Fitting a minibinder to a HIT domain-containing protein

The surface covered by this binder is a mostly helical face of a HIT domain-containing protein from Bacillota. Leucine, phenylalanine and tyrosine side chains form a greasy strip along it, with exposed backbone at one end and an arginine beside a strand at the other.

Target sequence: MGFKDFMNNQWPDQCMGCSVGKGDMLPPGGIIYGTENFVLHQDPDVPLSGFLIVAAKNHIRSIAELTLEESTELFQLVYKARVAMKEVCGINEVTIIQEERSGHFHLWLLPRYQWMNDKFGNSLNNIREIMNYSKENLKTENDIDAVLLAVEKLREAFN

Starting binder, 63 residues: GFFDFFDDDDFDLRAFASELFGMDEDDVPEDILELLGTFLYMLRNRFGFSPEEAKEYAREVFR

Predicted structure:
């Protein structure tokens, strides 16, 4: 599944989650935080500030494959990420999304900014529209710099 | 949504989240409630915890 991320870096033709977990690729801004079994980083395809992924390092397909220890680790990481999003990025509303279509377990932590509600309404039905709009319209160097600044602030919050 | 896992009249997820995370009940964000609810559901239904065991485990995890 090769693609170019929003900084024009070419990703290998392999699972994105595996590429990050093996250390073959760094997402824009690099890894924010890593635990034994999971990584936290910016979504590499959508240049939306504060749009994070928590992903398994190993290629597991679903939450159903997690042990108790891995489940505990996951929920602690997601909670800490959510707190950091509010504390250092001012993000007050987040939608947490899980889909299994990619075949590699991950969670999206999607920030809900007022402009999204203004353009698309505050509904789960608008998530894909928000992502497509962001990919098409948040392309400037200033937009990308804002994404990378958020990543750095989040990384500092985990130290 | 995910909250349907805990539509038991005797369990107050928002009050438990308030205790667990040190927030007023009205201040607990909906996504945090969903996260906690999902975790408790997994403890109960996948890992075999009783209701009291699941709550105690969560207290240790998020203290």
């Amino acid at each position: 599944m090769g693609f170019k991320d929003f900084m024009n870096n070419q990703w290998p033709d392999q699972c994105m989650g595996c590429s990050v977990g093996k250390g073959d690729m760094l997402p824009p801004g690099g890894i924010i935080y890593g635990t034994e079994n999971f990584v936290l980083h910016q979504d590499p395809d959508v240049p939306l500030s504060g749009f994070l992924i928590v992903a398994a390092k190993n290629h597991i397909r679903s939450i159903a494959e997690l042990t108790l220890e891995e489940s505990t680790e996951l929920f602690q990481l997601v909670y800490k990420a959510r707190v950091a999003m509010k504390e250092v990025c001012g993000i007050n509303e987040v939608t947490i999304i899980q889909e299994e279509r990619s075949g590699h377990f991950h969670l999206w932590l999607l920030p809900r900014y007022q402009w999204m509600n203004d353009k698309f309404g505050n509904s789960l039905n608008n998530i894909r529209e928000i992502m497509n709009y962001s990919k098409e319209n948040l392309k400037t160097e200033n937009d990308i710099d804002a994404v990378l600044l958020a990543v750095e602030k989040l990384r500092e919050a985990f130290n | 949504g995910f909250f349907d896992f805990f539509d038991d009249d005797d369990f107050d997820l928002r009050a438990f989240a308030s205790e667990l995370f040190g927030m007023d009940e009205d201040d607990v964000p909906e996504d945090i409630l969903e996260l906690l609810g999902t975790f408790l559901y997994m403890l109960r239904n996948r890992f075999g915890f009783s209701p009291e065991e699941a709550k105690e485990y969560a207290r240790e995890v998020f203290r």

Every structure and every effect on binding described here is computed, not measured.

The binder's second helix lays Leu35, Thr38, Phe39 and Met42 against target Phe75. At one end of that helix, Asp31 and Ile32 meet target Arg82; at the other, Arg46 hydrogen bonds to the backbone of target Ile63, Ala64 and Leu66. Binder Phe47, Phe49 and Tyr57 gather around target Leu68, while binder Phe21 and Phe62 touch target Tyr79. Each variant is made from, and compared with, the best design so far, called the incumbent.

Would Phe21Trp, Ile32Glu, Phe39Arg and Tyr57Met together be a gain or a loss for binding?

Prediction: A large loss. The variant cannot be placed reliably on the target, so its contacts are unknown. Binder Ile32 and Phe39 normally lie against target Tyr79 and Phe75 respectively, and burying charges there is plausibly costly, though no single mutation can be blamed.

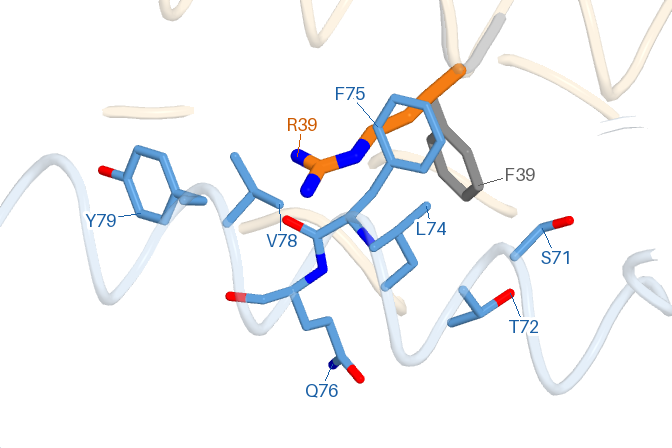
Phe39Arg overlaid on the incumbent's pose near target Thr72 and Phe75, with the old side chain gray, the new one orange and target residues blue. Here and below, any dashes link polar atoms that lie close in one sampled model; a bond that most other predictions lack is treated as absent in the text.

In what direction, if any, would Pro29Ile, Asp31Asn, Tyr57Phe and Val61Leu move binding?

Prediction: Downward. Binder Ile29 reaches target Lys86, but Asn31 trades the salt bridge with target Arg82 for hydrogen bonding. Binder Phe57 and Leu61 give up hydrogen bonds to target Thr72 and Gln76 respectively. These polar losses may outweigh the new contacts.

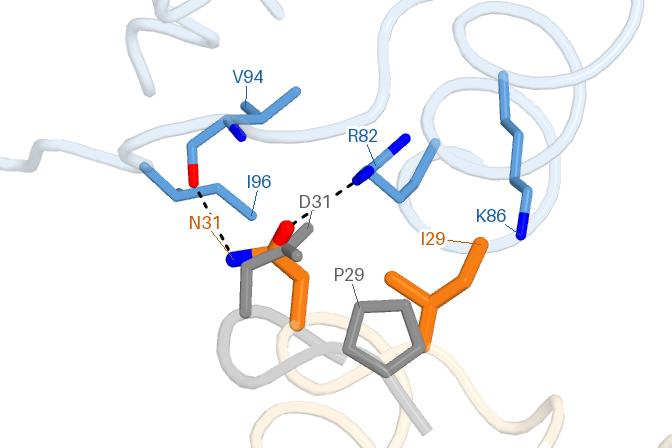
Asp31Asn and Pro29Ile with target Arg82, Lys86, Val94 and Ile96.

Do Phe21Gln, Phe39Tyr, Arg46Gln and Tyr57Phe improve binding?

Prediction: No, they make it much worse. Binder Gln21 and Tyr39 gain hydrogen bonds to target Tyr79 and Thr72 respectively, but Phe57 lets go of Thr72, and the shorter Gln46 only grazes the backbone that arginine holds. New hydrogen bonds apparently need not repay lost ones.

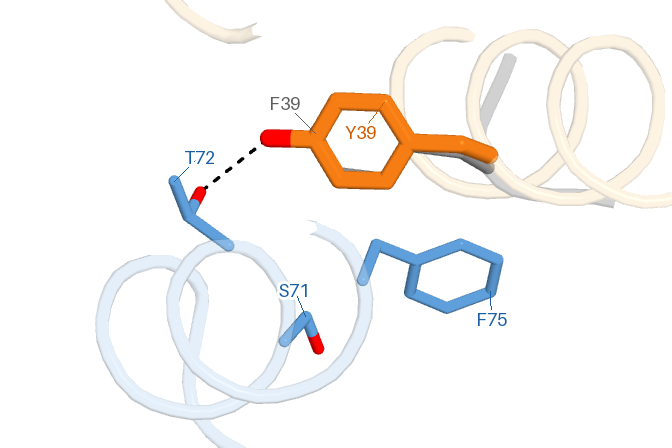
Phe39Tyr with target Ser71, Thr72 and Phe75.

Do Ile32Leu and Val61Ala reduce the binder's expected affinity?

Prediction: No, they raise it, and this variant becomes the incumbent. Binder Leu32 touches target Tyr79 and Arg82, as isoleucine does. Ala61 sheds side-chain packing but keeps its backbone hydrogen bond to target Gln76. Leucine's different branching may fit better, but the contacts do not explain the gain or separate the two mutations.

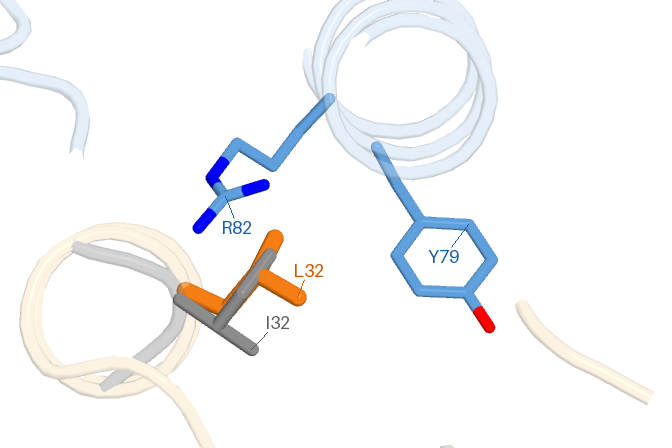
Ile32Leu with target Tyr79 and Arg82.

Would Met23Ala, Pro29Ser, Leu32Ile and Glu34Phe be a gain or a loss?

Prediction: A large loss. Binder Pro29 rests on target Arg82 in the incumbent, whereas serine hardly reaches it. Ile32 keeps the same partners, positions 23 and 34 make no lasting contact, and binder Leu35 exchanges target Tyr79 for Ile96. These modest shifts do not clearly account for so large a drop.

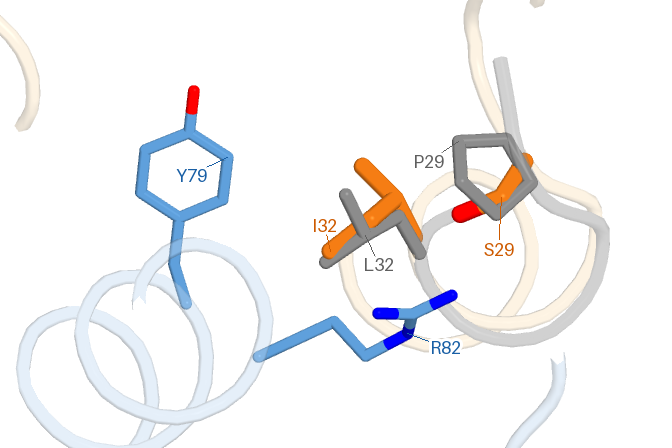
Leu32Ile and Pro29Ser beside target Tyr79 and Arg82.

Which way, if any, would Phe21Ile, Phe47Pro, Tyr57Glu and Phe62Gln move binding?

Prediction: Sharply downward. No dependable bound arrangement emerges. The mutations remove aromatic rings that cover target Leu68, Phe75 and Tyr79, and proline, lacking a backbone amide hydrogen, may also distort the binder's second helix.

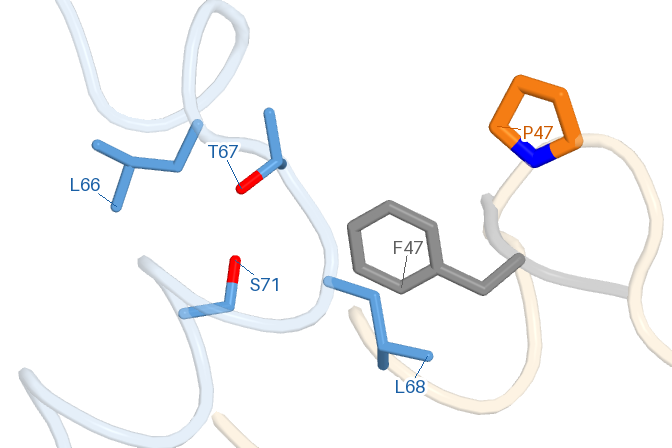
Phe47Pro overlaid on the incumbent's pose near target Thr67, Leu68 and Ser71.

Do Phe39Tyr and Phe47Leu improve binding?

Prediction: No, they weaken it greatly. Binder Tyr39 gains a hydrogen bond to target Thr72 while binder Tyr57 loses its own, which suggests competing hydroxyls. Leu47 keeps target Leu68 but leaves Thr67 and Ser71, and binder Arg46 loses its bond to target Ile63. Either mutation could be responsible.

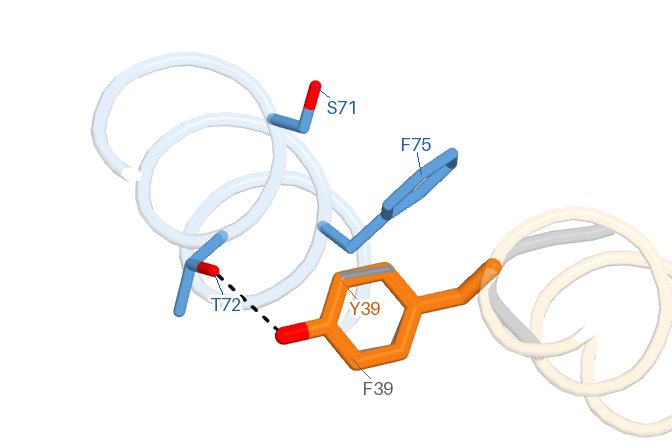
Phe39Tyr beside target Ser71, Thr72 and Phe75.

Do Leu20Val, Asp31Ser, Thr38Ser and Arg63Ala lower the binder's modelled affinity?

Prediction: No, they increase it, and all four pass into the new incumbent. Binder Ser31 replaces the salt bridge to target Arg82 with a hydrogen bond and still touches Val94 and Ile96. Ser38 stays against target Phe75, while binder positions 20 and 63 have no regular target partner. The salt bridge thus seems dispensable, although the source of the gain is unclear.

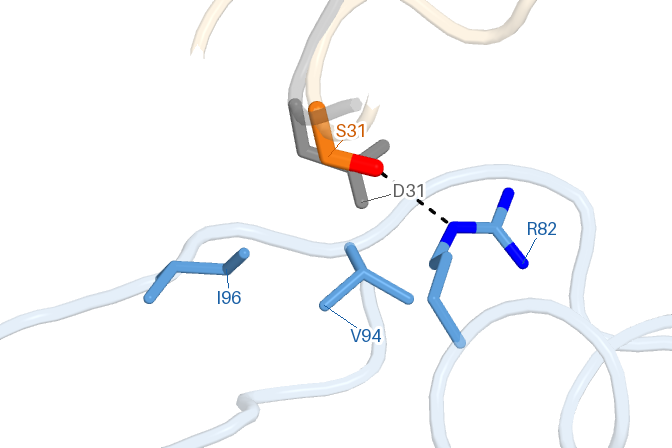
Asp31Ser with target Arg82, Val94 and Ile96.

Would Asp27Leu, Leu32Ile, Arg46Ile and Phe47Leu amount to a gain or a loss?

Prediction: A large loss. The side chain of binder Ile46 cannot donate hydrogen bonds, and the hold on the target backbone disappears, a likely contributor. Binder Leu47 also loses target Thr67, and binder Met42 slips off target Phe75. Ile32 keeps its partners, and position 27 stays outside the interface.

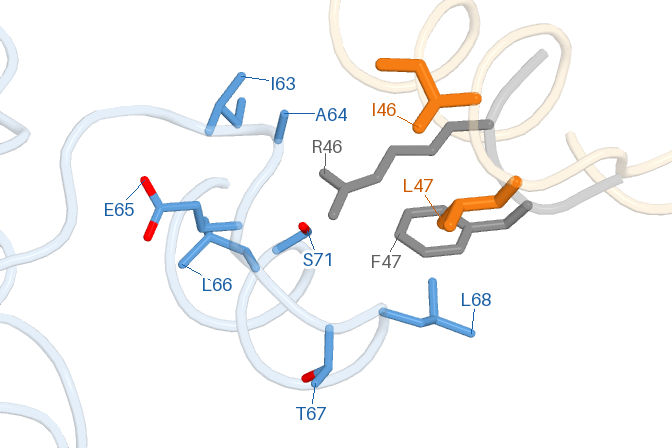
Arg46Ile and Phe47Leu with target Ile63 through Leu68 and Ser71.

In what direction, if any, would Gly37Ala and Asn45Arg shift binding?

Prediction: In neither; it stays about level, and the incumbent remains. Both positions belong to the binder's second helix, but neither consistently touches the target before or after, which probably explains the tolerance.

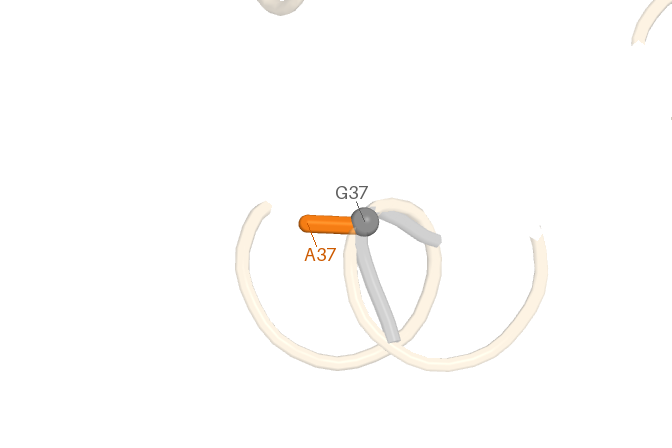
Gly37Ala, with no target residue close enough to draw.

Do Leu35Asn, Ser38His, Tyr57Ile and Phe62Asn strengthen binding?

Prediction: No, they make it far weaker. The variant finds no convincing position on the target. In the incumbent, Leu35 and Phe62 both cover target Phe75 and Tyr79, and small polar amides are probably poor substitutes. Histidine may also crowd target Phe75, and Ile57 has no hydroxyl to offer target Thr72.

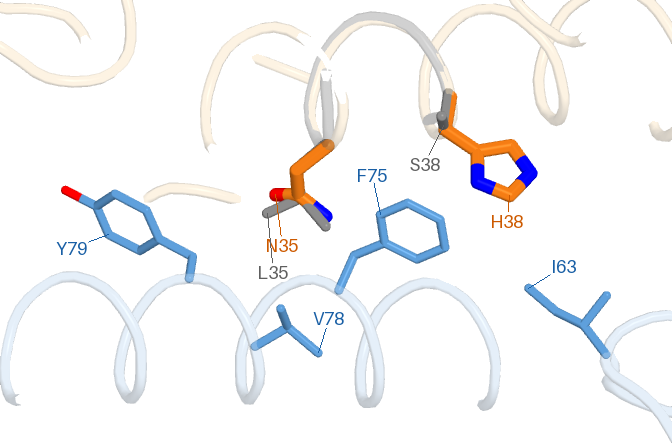
Leu35Asn and Ser38His overlaid on the incumbent's pose near target Ile63, Phe75, Val78 and Tyr79.

Do Phe39Tyr, Phe47Leu, Phe49Asn and Tyr57His reduce the computed affinity?

Prediction: Yes, severely. Binder Tyr39 again bonds to target Thr72, which His57 no longer touches. Asn49 leaves target Leu68, and Leu47 leaves target Thr67. The unchanged binder Arg46 also loses its bonds to target Ala64 and Leu66, suggesting that nearby packing helps position it.

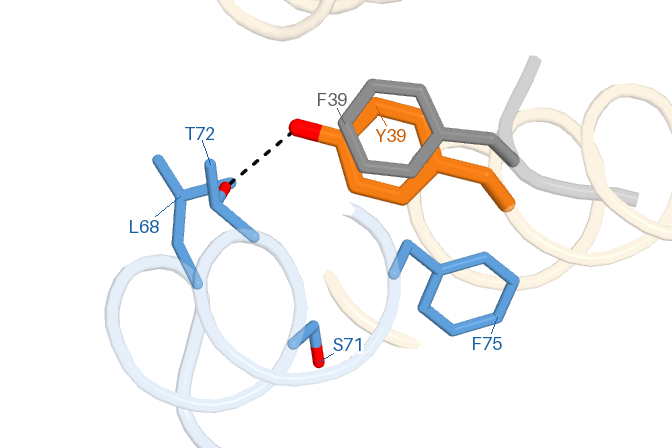
Phe39Tyr with target Leu68, Ser71, Thr72 and Phe75.

Would binding gain or lose from Asp27Glu and Leu32Lys?

Prediction: It loses heavily. The binder's placement becomes uncertain. Asp27Glu is a conservative change in a loop outside the interface, so suspicion falls on Lys32, which replaces leucine's packing against target Tyr79 and Arg82 with a positive charge beside that arginine.

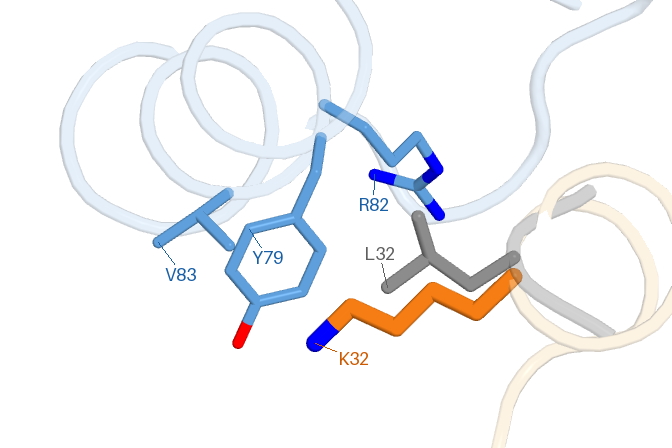
Leu32Lys with target Tyr79, Arg82 and Val83.

Where, if anywhere, would Asp24Glu and Met42Leu move binding?

Prediction: It stays roughly put, and neither mutation is kept. Binder Leu42 retains target Phe75 and exchanges target Ser71 for Ile63, so another hydrophobic side chain seems to serve here. Binder loop position 24 has no lasting contact either way.

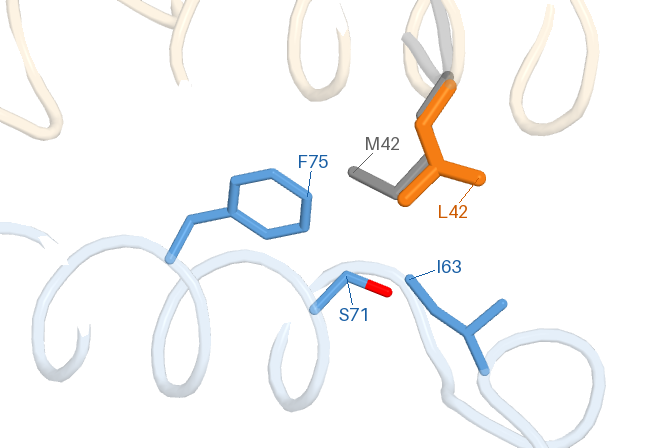
Met42Leu with target Ile63, Ser71 and Phe75.

Is binding improved by Leu32Phe, Leu35Met, Phe39Asn and Phe62Ile?

Prediction: No, it is much worse. There is no trustworthy complex from which to read new contacts. Asn39 removes a ring that lies against target Thr72 and Phe75. The other mutations stay hydrophobic but reshape the surface facing target Tyr79, which may add to the damage.

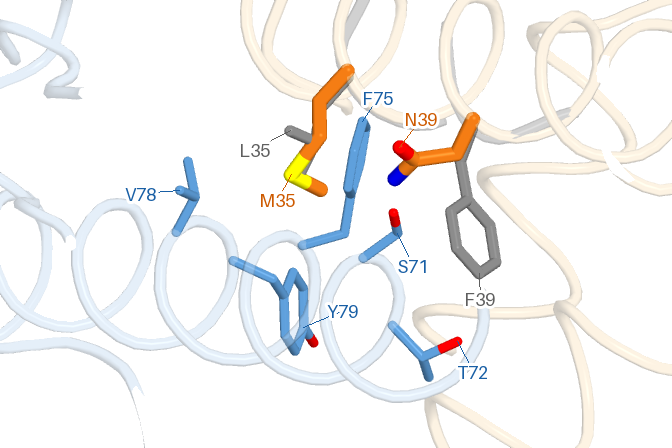
Leu35Met and Phe39Asn overlaid on the incumbent's pose near target Thr72, Phe75, Val78 and Tyr79.

Do Leu35Arg and Tyr57Val cut the expected affinity?

Prediction: Yes, greatly. The variant has no well-defined seat on the target. Binder Leu35 ordinarily nestles among target Phe75, Val78 and Tyr79, where arginine would probably bury an unpaired charge. Valine at binder position 57 lacks both the ring that meets target Leu68 and the hydroxyl that bonds to Thr72.

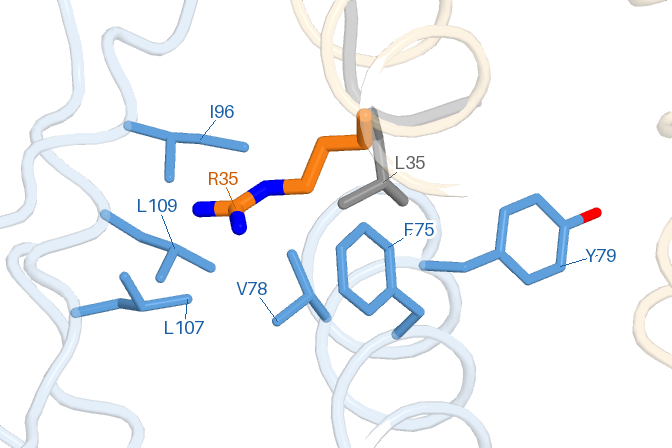
Leu35Arg overlaid on the incumbent's pose near target Phe75, Val78, Tyr79 and Ile96.

Would Phe6Leu and Glu56Asp be a gain or a loss?

Prediction: Neither one, so the incumbent stands. Binder position 6 lies in a loop and position 56 in the third helix. Both keep their chemical character and neither engages the target steadily, consistent with little change.

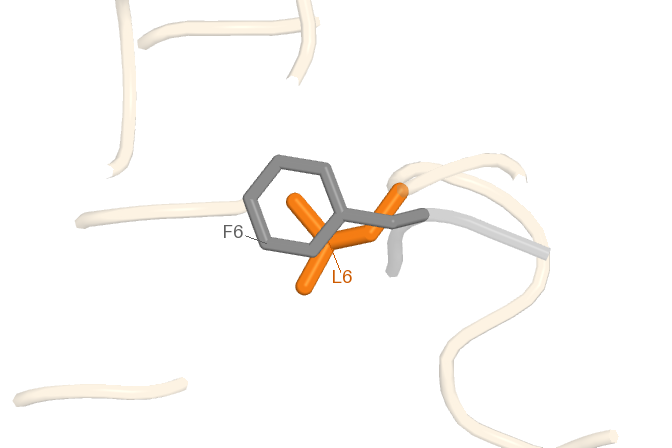
Phe6Leu, with no target residue near enough to show.

In what direction, if any, would Arg46Phe, Phe47Asp, Tyr57Lys and Phe62Met take binding?

Prediction: Steeply downward. How this variant would sit is unresolved. Phenylalanine cannot reproduce the hydrogen bonds of binder Arg46, and Asp47 and Lys57 would bring charges to the greasy patch around target Leu68. Both are plausible causes, as is losing the ring of binder Phe62.

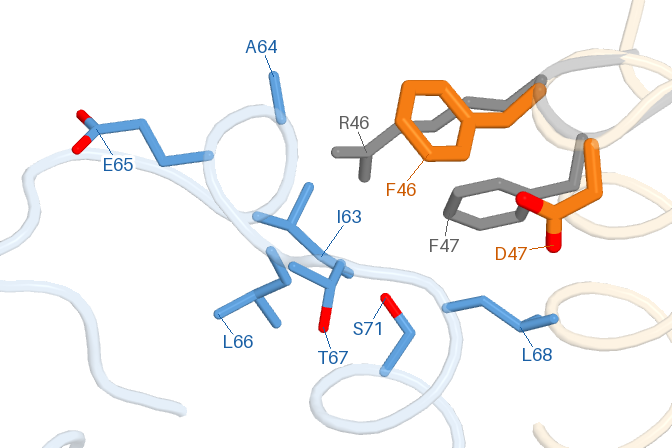
Arg46Phe and Phe47Asp overlaid on the incumbent's pose near target Ile63 through Leu68 and Ser71.

Do Ser31Tyr, Leu35Ile, Arg46Tyr and Phe49Arg improve binding?

Prediction: No, they worsen it substantially. Binder Tyr46 bonds to the backbone of target Ala64 but misses Ile63 and Leu66, and Arg49 merely brushes target Leu68. Binder Tyr31 loses the hydrogen bond to target Arg82 and the contacts with Val94 and Ile96, while Ile35 leaves target Phe75. The damage appears spread along the interface.

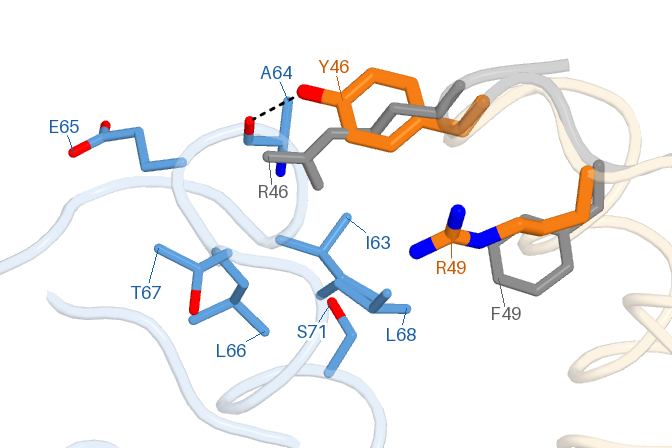
Arg46Tyr and Phe49Arg with target Ile63 through Leu68 and Ser71.

The best design overall carries Leu20Val, Asp31Ser, Ile32Leu, Thr38Ser, Val61Ala and Arg63Ala. It is predicted to bind better than the starting design, and its interface is modelled with confidence.

Final binder sequence: GFFDFFDDDDFDLRAFASEVFGMDEDDVPESLLELLGSFLYMLRNRFGFSPEEAKEYAREAFA

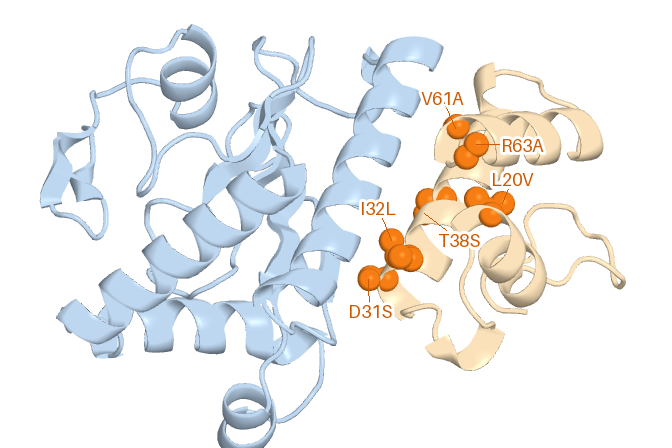
The whole final complex, with the target pale blue, the binder pale orange and side chains that differ from the start as orange spheres.

Against this target, the predictions favor a hydrophobic center with hydrogen bonds at its edges. Binder Leu32, Leu35, Phe39 and Phe62, joined by Phe21, cover the region around target Phe75 and Tyr79. Aromatic rings at binder positions 47, 49 and 57 enclose target Leu68, with Tyr57 also bonding to target Thr72. At binder position 46, they favor arginine, whose length and multiple donors suit the exposed target backbone.

Small side chains suffice at binder positions 31, 38 and 61, and position 42 accepts methionine or leucine. The predictions disfavor variants that put charged or polar groups in the hydrophobic center, including tyrosine at binder position 39, that replace Arg46, or that strip the rings from around target Leu68. Because the mutations come in groups, each of these preferences is an inference from combinations.